Q: A tryptophan on one of the target's helices is the most distinctive residue of this site. The target is a DUF1851 domain-containing protein, and the binder is a nanobody, numbered sequentially along its chain.

Target: MAWNGATVDTTAWIEHRRGLDGELLGWMRPEGDAFVVIDLLGRERTEALDWLAAEEFLEELGIGYLADKYELKLETGQWQPVRIIEVSTAVISLKQEDCGDMTAPSVYYRASFPMDERELRPAA

Starting nanobody: EVQLVESGGGLVQAGESLRLSCAASGSISDALLIGWYRQPPGKQREGVAAIQGGDKAYYAESVKGRFAISKANAKNTVYLQMNSLRPEDTAVYYCKVDKQANEYWGQGTQVTVSS

How do the two meet?

A: That tryptophan, the target's Trp51, touches the binder's Tyr37, Ala50 and Tyr58. On a target strand, Ile14 meets the binder's Leu32, Leu33 and Asp98. All structures and outcomes here are computed rather than measured, with each effect resting on a prediction model's score for the interface.

Q: The first mutant is Q100P. The binder's Gln100, in CDR3, rests on the target's Thr11. What happens?

A: Computed binding goes up, and this becomes the best design so far, on which the next mutants are built. Pro100 only grazes Thr11, so contacts don't explain the gain. Proline may stiffen the loop in a useful shape.

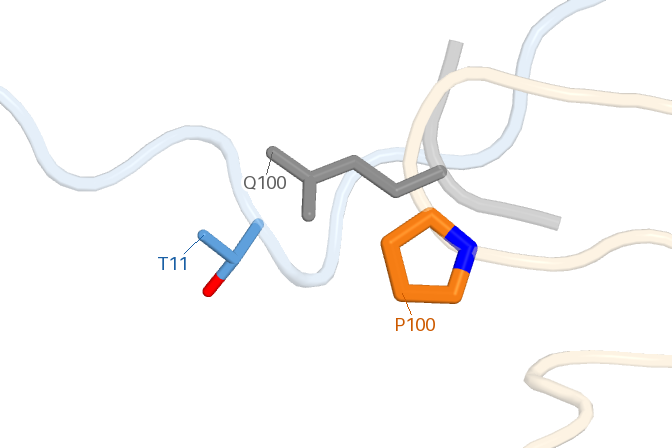
Q100P beside the target's Thr11, with the old side chain gray, the new one orange and target residues blue. Dashes in these pictures mark polar contacts in a single prediction; the text follows the consensus of the predictions, so the two can differ.

Q: In CDR2, Tyr58 now lies against the target's Asp33, Phe35 and Trp51. What about Y58I?

A: It is far inferior by the score. Ile58 keeps both aromatic neighbours but loses Asp33, while the binder's Gln52 settles against Phe35. A flat ring probably spans this patch better than a branched chain.

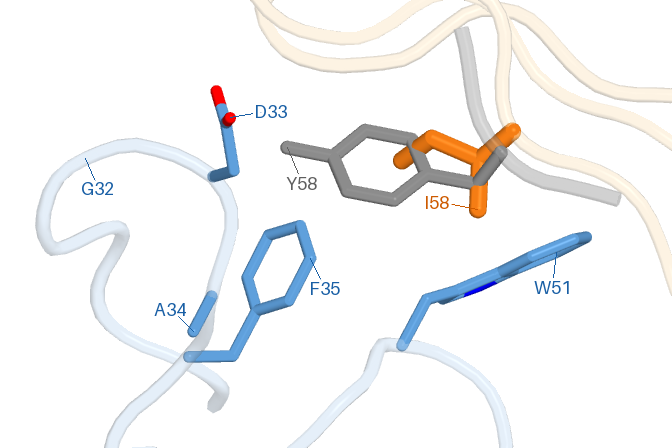
Y58I with the target's Asp33, Phe35 and Trp51.

Q: How does L32I fare? Leu32, in CDR1, covers the target's Ala12 and Ile14.

A: Computed binding goes down sharply, and the model cannot place the nanobody reliably. Isoleucine is just as hydrophobic but branches nearer the backbone, so shape seems to matter here.

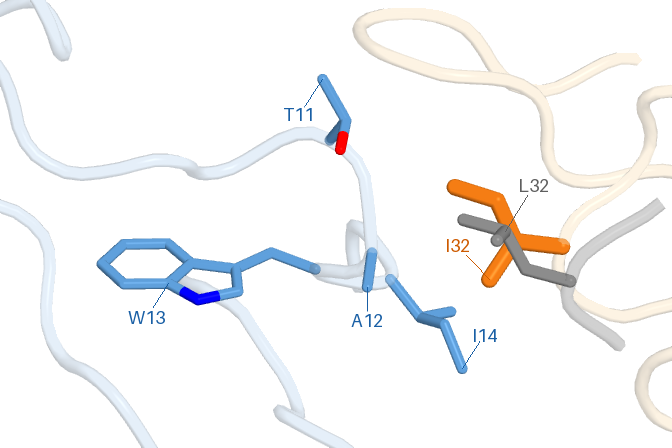
L32I near the target's Ala12 and Ile14.

Q: Consider A50V with Y58F. Both CDR2 residues touch the target's Trp51, and Tyr58 also reaches Asp33 and Phe35.

A: The pair underperforms in silico. Both new residues keep the old partners, and the binder's Gln52 gains contact with Phe35. Either the added bulk or the missing hydroxyl could be responsible.

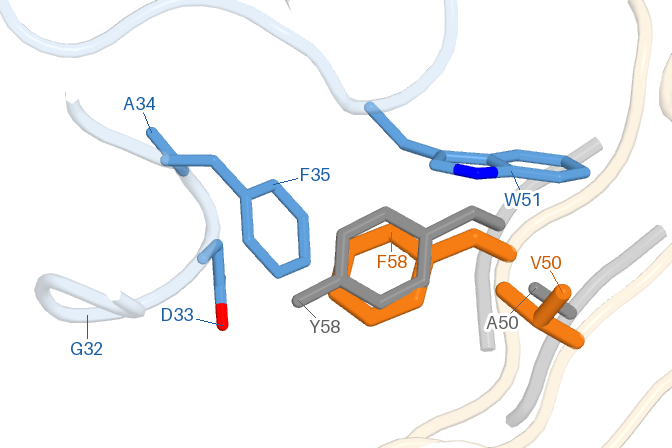
A50V and Y58F with the target's Asp33, Phe35 and Trp51.

Q: And A50V alone, where the alanine's methyl meets the target's Trp51?

A: It is predicted to be very harmful. Val50 still touches Trp51 but may crowd it. Since the double mutant suffers less, Phe58 might partly compensate.

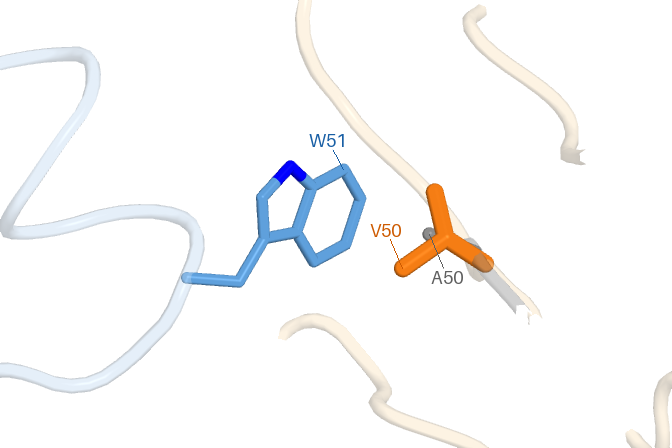
A50V beside the target's Trp51.

Q: What if A50F puts a ring in place of that methyl against Trp51?

A: This is expected to reduce affinity greatly, and no dependable binding mode emerges. Aromatic rings can stack, but there is probably no room for one here.

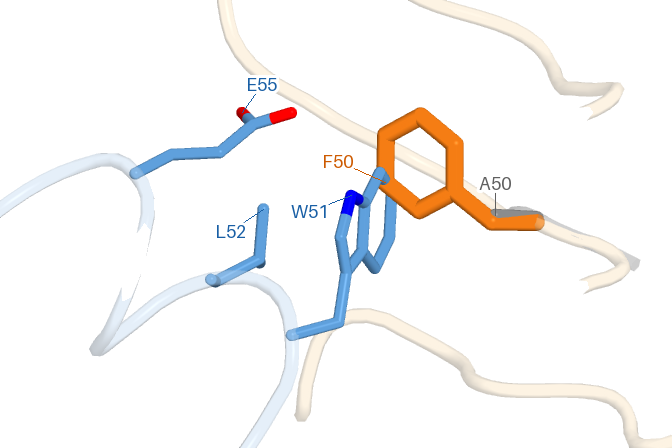
A50F laid onto the earlier design's pose, near the target's Trp51, Leu52 and Glu55.

Q: Gln52, in CDR2, only brushes the target's Pro30, Gly32 and Phe35. What does Q52W do?

A: It underperforms badly in silico. Trp52 lies against Pro30, Asp33 and Phe35, but the binder's Lys56 loses its packing on Asp33, and Tyr58 loses both Asp33 and Phe35. The large ring apparently displaces its neighbours.

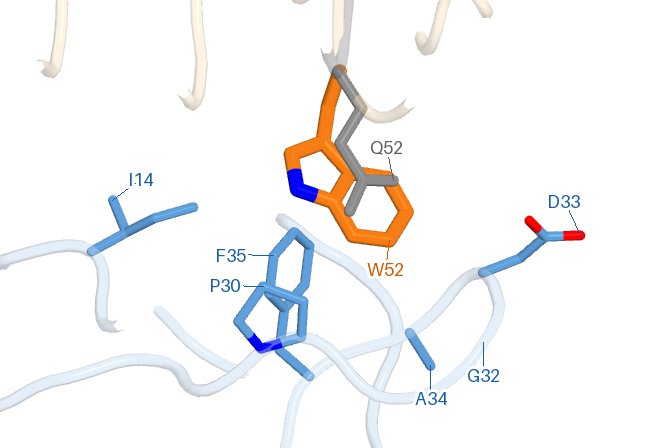
Q52W among the target's Pro30, Asp33 and Phe35.

Q: Pro100 has just a glancing contact with the target's Thr11. How about P100L?

A: Computed binding goes down steeply, and the docking becomes uncertain. That fits the idea that proline helps by restraining the backbone, as leucine cannot.

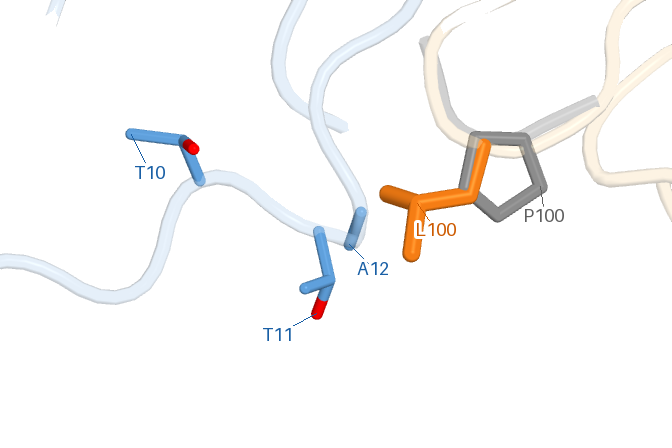
P100L laid onto the earlier design's pose, near the target's Thr11.

Q: Take L32I with Y58W. Leu32 sits on the target's Ala12 and Ile14, and Tyr58 on Asp33, Phe35 and Trp51.

A: The mutant is much inferior by the score, with no trustworthy pose. L32I does that by itself, so little can be said about Trp58.

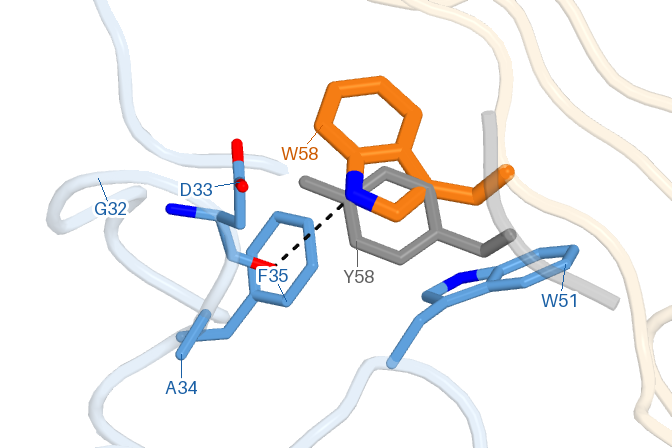
Y58W with the target's Asp33, Phe35 and Trp51.

Q: A50N brings a polar group to where Ala50 meets the target's Trp51. With what result?

A: It is predicted to be strongly harmful, leaving the nanobody's placement unclear. Valine, phenylalanine and asparagine differ chemically but all exceed alanine in size, which suggests limited space.

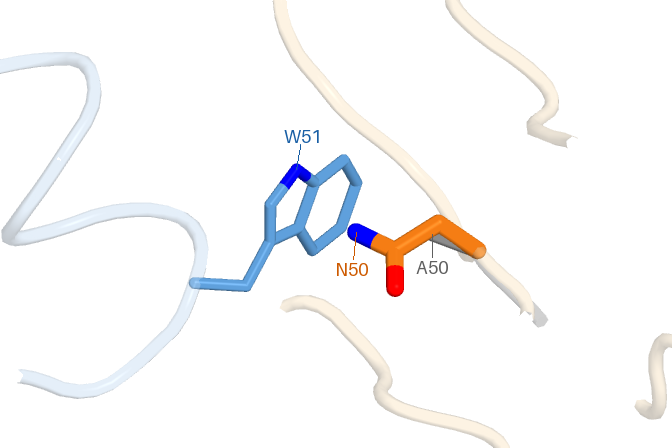
A50N laid onto the earlier design's pose, beside the target's Trp51.

Q: Lys56, in CDR2, forms a salt bridge with the target's Asp33, and Tyr58 touches Asp33, Phe35 and Trp51. What do K56Q and Y58R do together?

A: They are expected to reduce affinity severely, and the model settles on no convincing complex. Losing the lysine's charge or the ring could each matter, but the two cannot be separated.

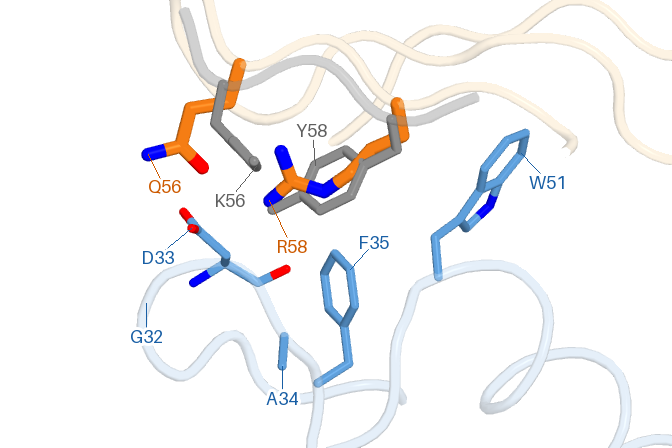
K56Q and Y58R near the target's Asp33, Phe35 and Trp51.

Q: In CDR3, Asp98 leans on the target's Ile14, and Ala101 skims Glu15. What about D98T with A101P?

A: This pair is far inferior by the score and has no reliable pose. A branched residue or a second proline might distort the loop, though neither is tested alone.

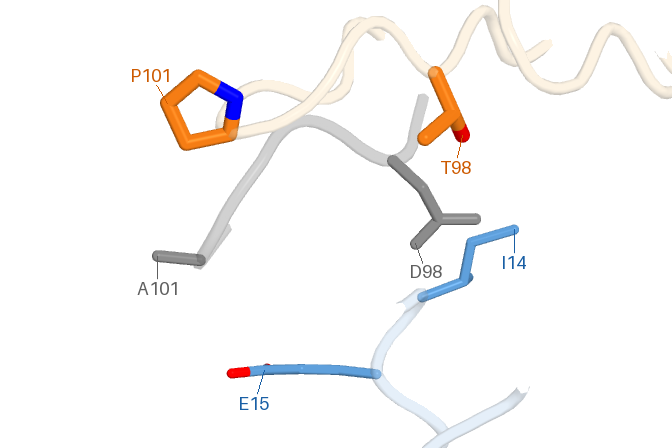
D98T and A101P near the target's Ile14 and Glu15.

Q: What does Y58H make of the tyrosine's contacts with the target's Asp33, Phe35 and Trp51?

A: It outperforms the best design so far in silico and takes its place, joining Pro100. His58 keeps all three partners, while the binder's Gln52 meets Phe35 and hydrogen-bonds to the backbone of the target's Gly32. A smaller polar ring may let CDR2 sit more snugly. The Phe35 contact is unlikely to suffice, since it also appears in inferior mutants.

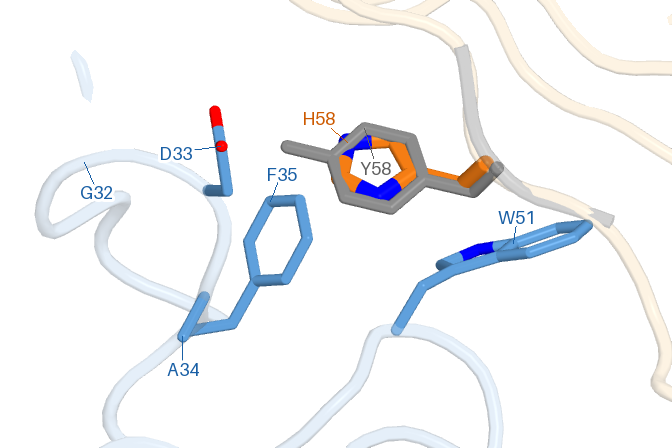
Y58H with the target's Gly32, Asp33, Phe35 and Trp51.

Q: D98F makes the binder residue against the target's Ile14 hydrophobic. How does it compare?

A: Computed binding goes down. Phe98 still touches Ile14 but gains no partner, and it may be too bulky for the spot.

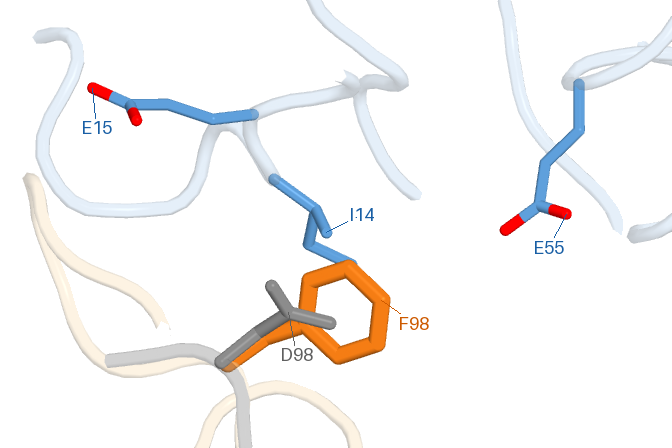
D98F near the target's Ile14, Glu15 and Glu55.

Q: Glu103, in CDR3, lies against the target's Arg17. What follows from E103K?

A: The mutation is predicted to be highly harmful. Lys103 stays against Arg17, bringing two positive charges together, so repulsion probably replaces attraction.

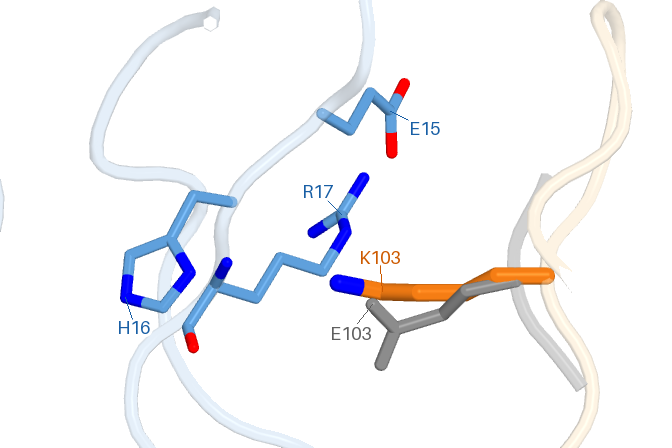
E103K beside the target's Arg17.

Q: Both Leu32 and Leu33 contact the target's Ile14, and Leu32 also meets Ala12. What about L32I with L33Q?

A: The mutant underperforms by a wide margin in silico, and its pose is doubtful. Glutamine would give Ile14 a less hydrophobic neighbour, but L32I could account for the drop unaided.

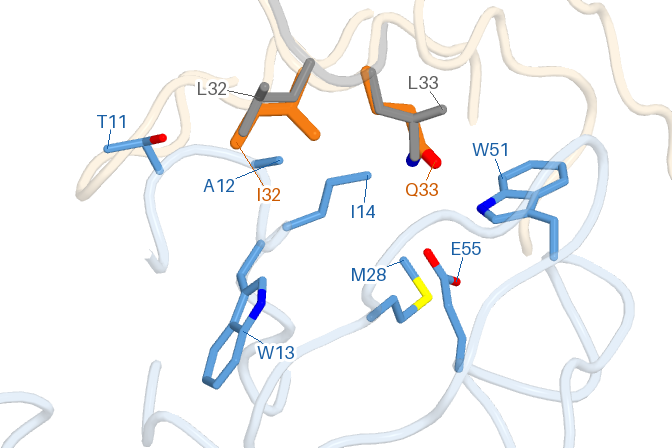
L32I and L33Q laid onto the earlier design's pose, near the target's Ala12 and Ile14.

Q: D98E lengthens the acid resting on the target's Ile14 by one carbon. Does that matter?

A: It is expected to reduce affinity. Glu98 retains Ile14, so contacts offer no explanation. As with phenylalanine, the longer side chain may fit less well.

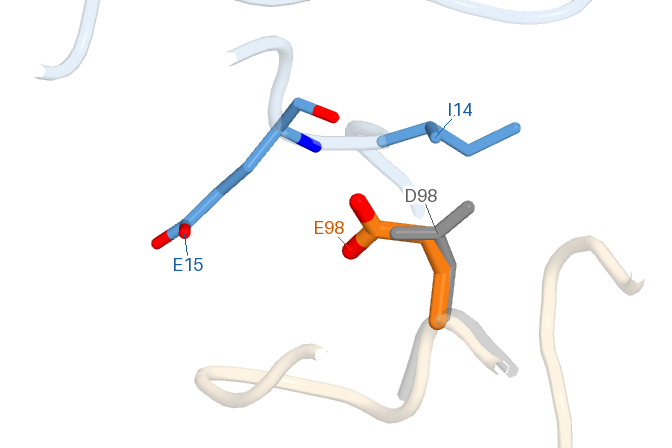
D98E near the target's Ile14 and Glu15.

Q: Tyr59, in CDR2, lightly touches the target's Trp51, as Pro100 does Thr11. How do Y59L and P100L fare together?

A: They are inferior by the score, and neither leucine holds a lasting contact with the target. Losing proline is a plausible cause. The drop is milder than for P100L alone, but His58 is now present too, so Leu59 cannot be credited.

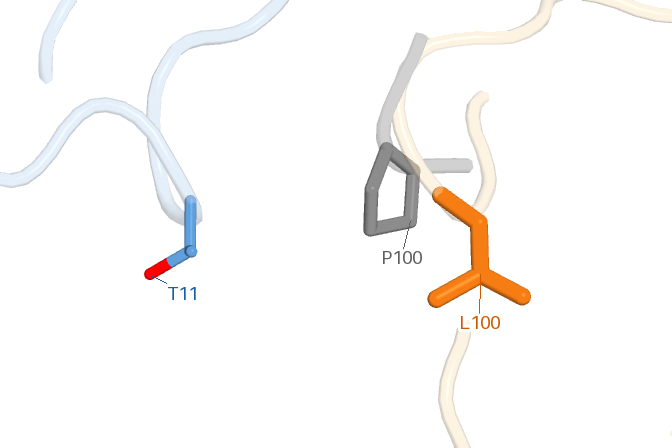
P100L near the target's Thr11.

Q: Gly54, in CDR2, has no stable contact with the target, while Asp98 rests on its Ile14. What do G54D and D98N do?

A: Together they are predicted to be helpful, and both are kept. Asn98 stays on Ile14 and hydrogen-bonds to the backbone of the target's Glu15. Asp54 finds no steady partner, while the binder's Lys56 loses its salt bridge to Asp33 and gains contact with Gly32. An amide the size of aspartate can donate a hydrogen bond and may suit the acidic Glu15 nearby, but neither mutation is isolated.

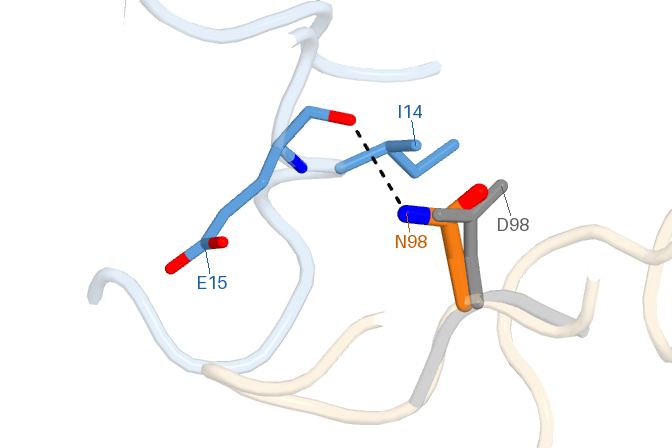
D98N with the target's Ile14 and Glu15.

Q: Which design is best overall?

A: The one carrying G54D, Y58H, D98N and Q100P. It is far superior to the start by the score, and its interface is predicted with confidence.

Final nanobody: EVQLVESGGGLVQAGESLRLSCAASGSISDALLIGWYRQPPGKQREGVAAIQGDDKAHYAESVKGRFAISKANAKNTVYLQMNSLRPEDTAVYYCKVNKPANEYWGQGTQVTVSS

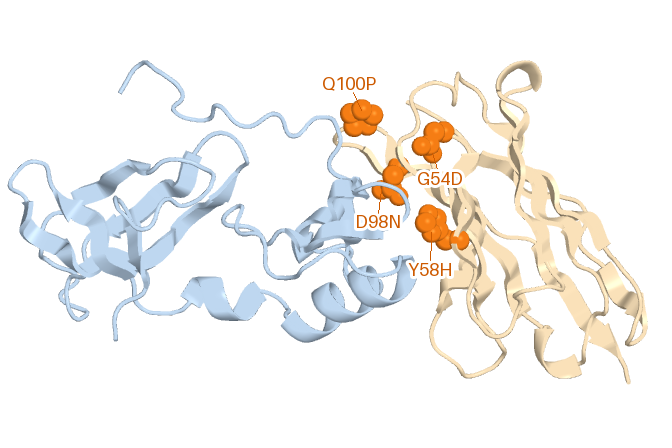
The final complex, with the target pale blue, the binder pale orange and side chains that differ from the start as orange spheres.

Q: What does this target want from a binder?

A: Around the target's Trp51 and Phe35, the predictions favor a small alanine at binder position 50, a compact polar ring at 58, and glutamine over tryptophan at 52. The binder's Lys56 stays against Asp33, though its salt bridge appears dispensable. Framework Tyr37 touches Trp51 and hydrogen-bonds to Glu55, but is never varied.

Along the target's strand, they favor leucines at binder positions 32 and 33 over Ile14, with clearer evidence for 32. They also favor a short polar residue at 98, where asparagine reaches Glu15's backbone, proline at 100, and an acid at 103 facing Arg17. They weigh against added bulk at 50, 52 or 98, isoleucine at 32 or 58, and a positive charge beside Arg17.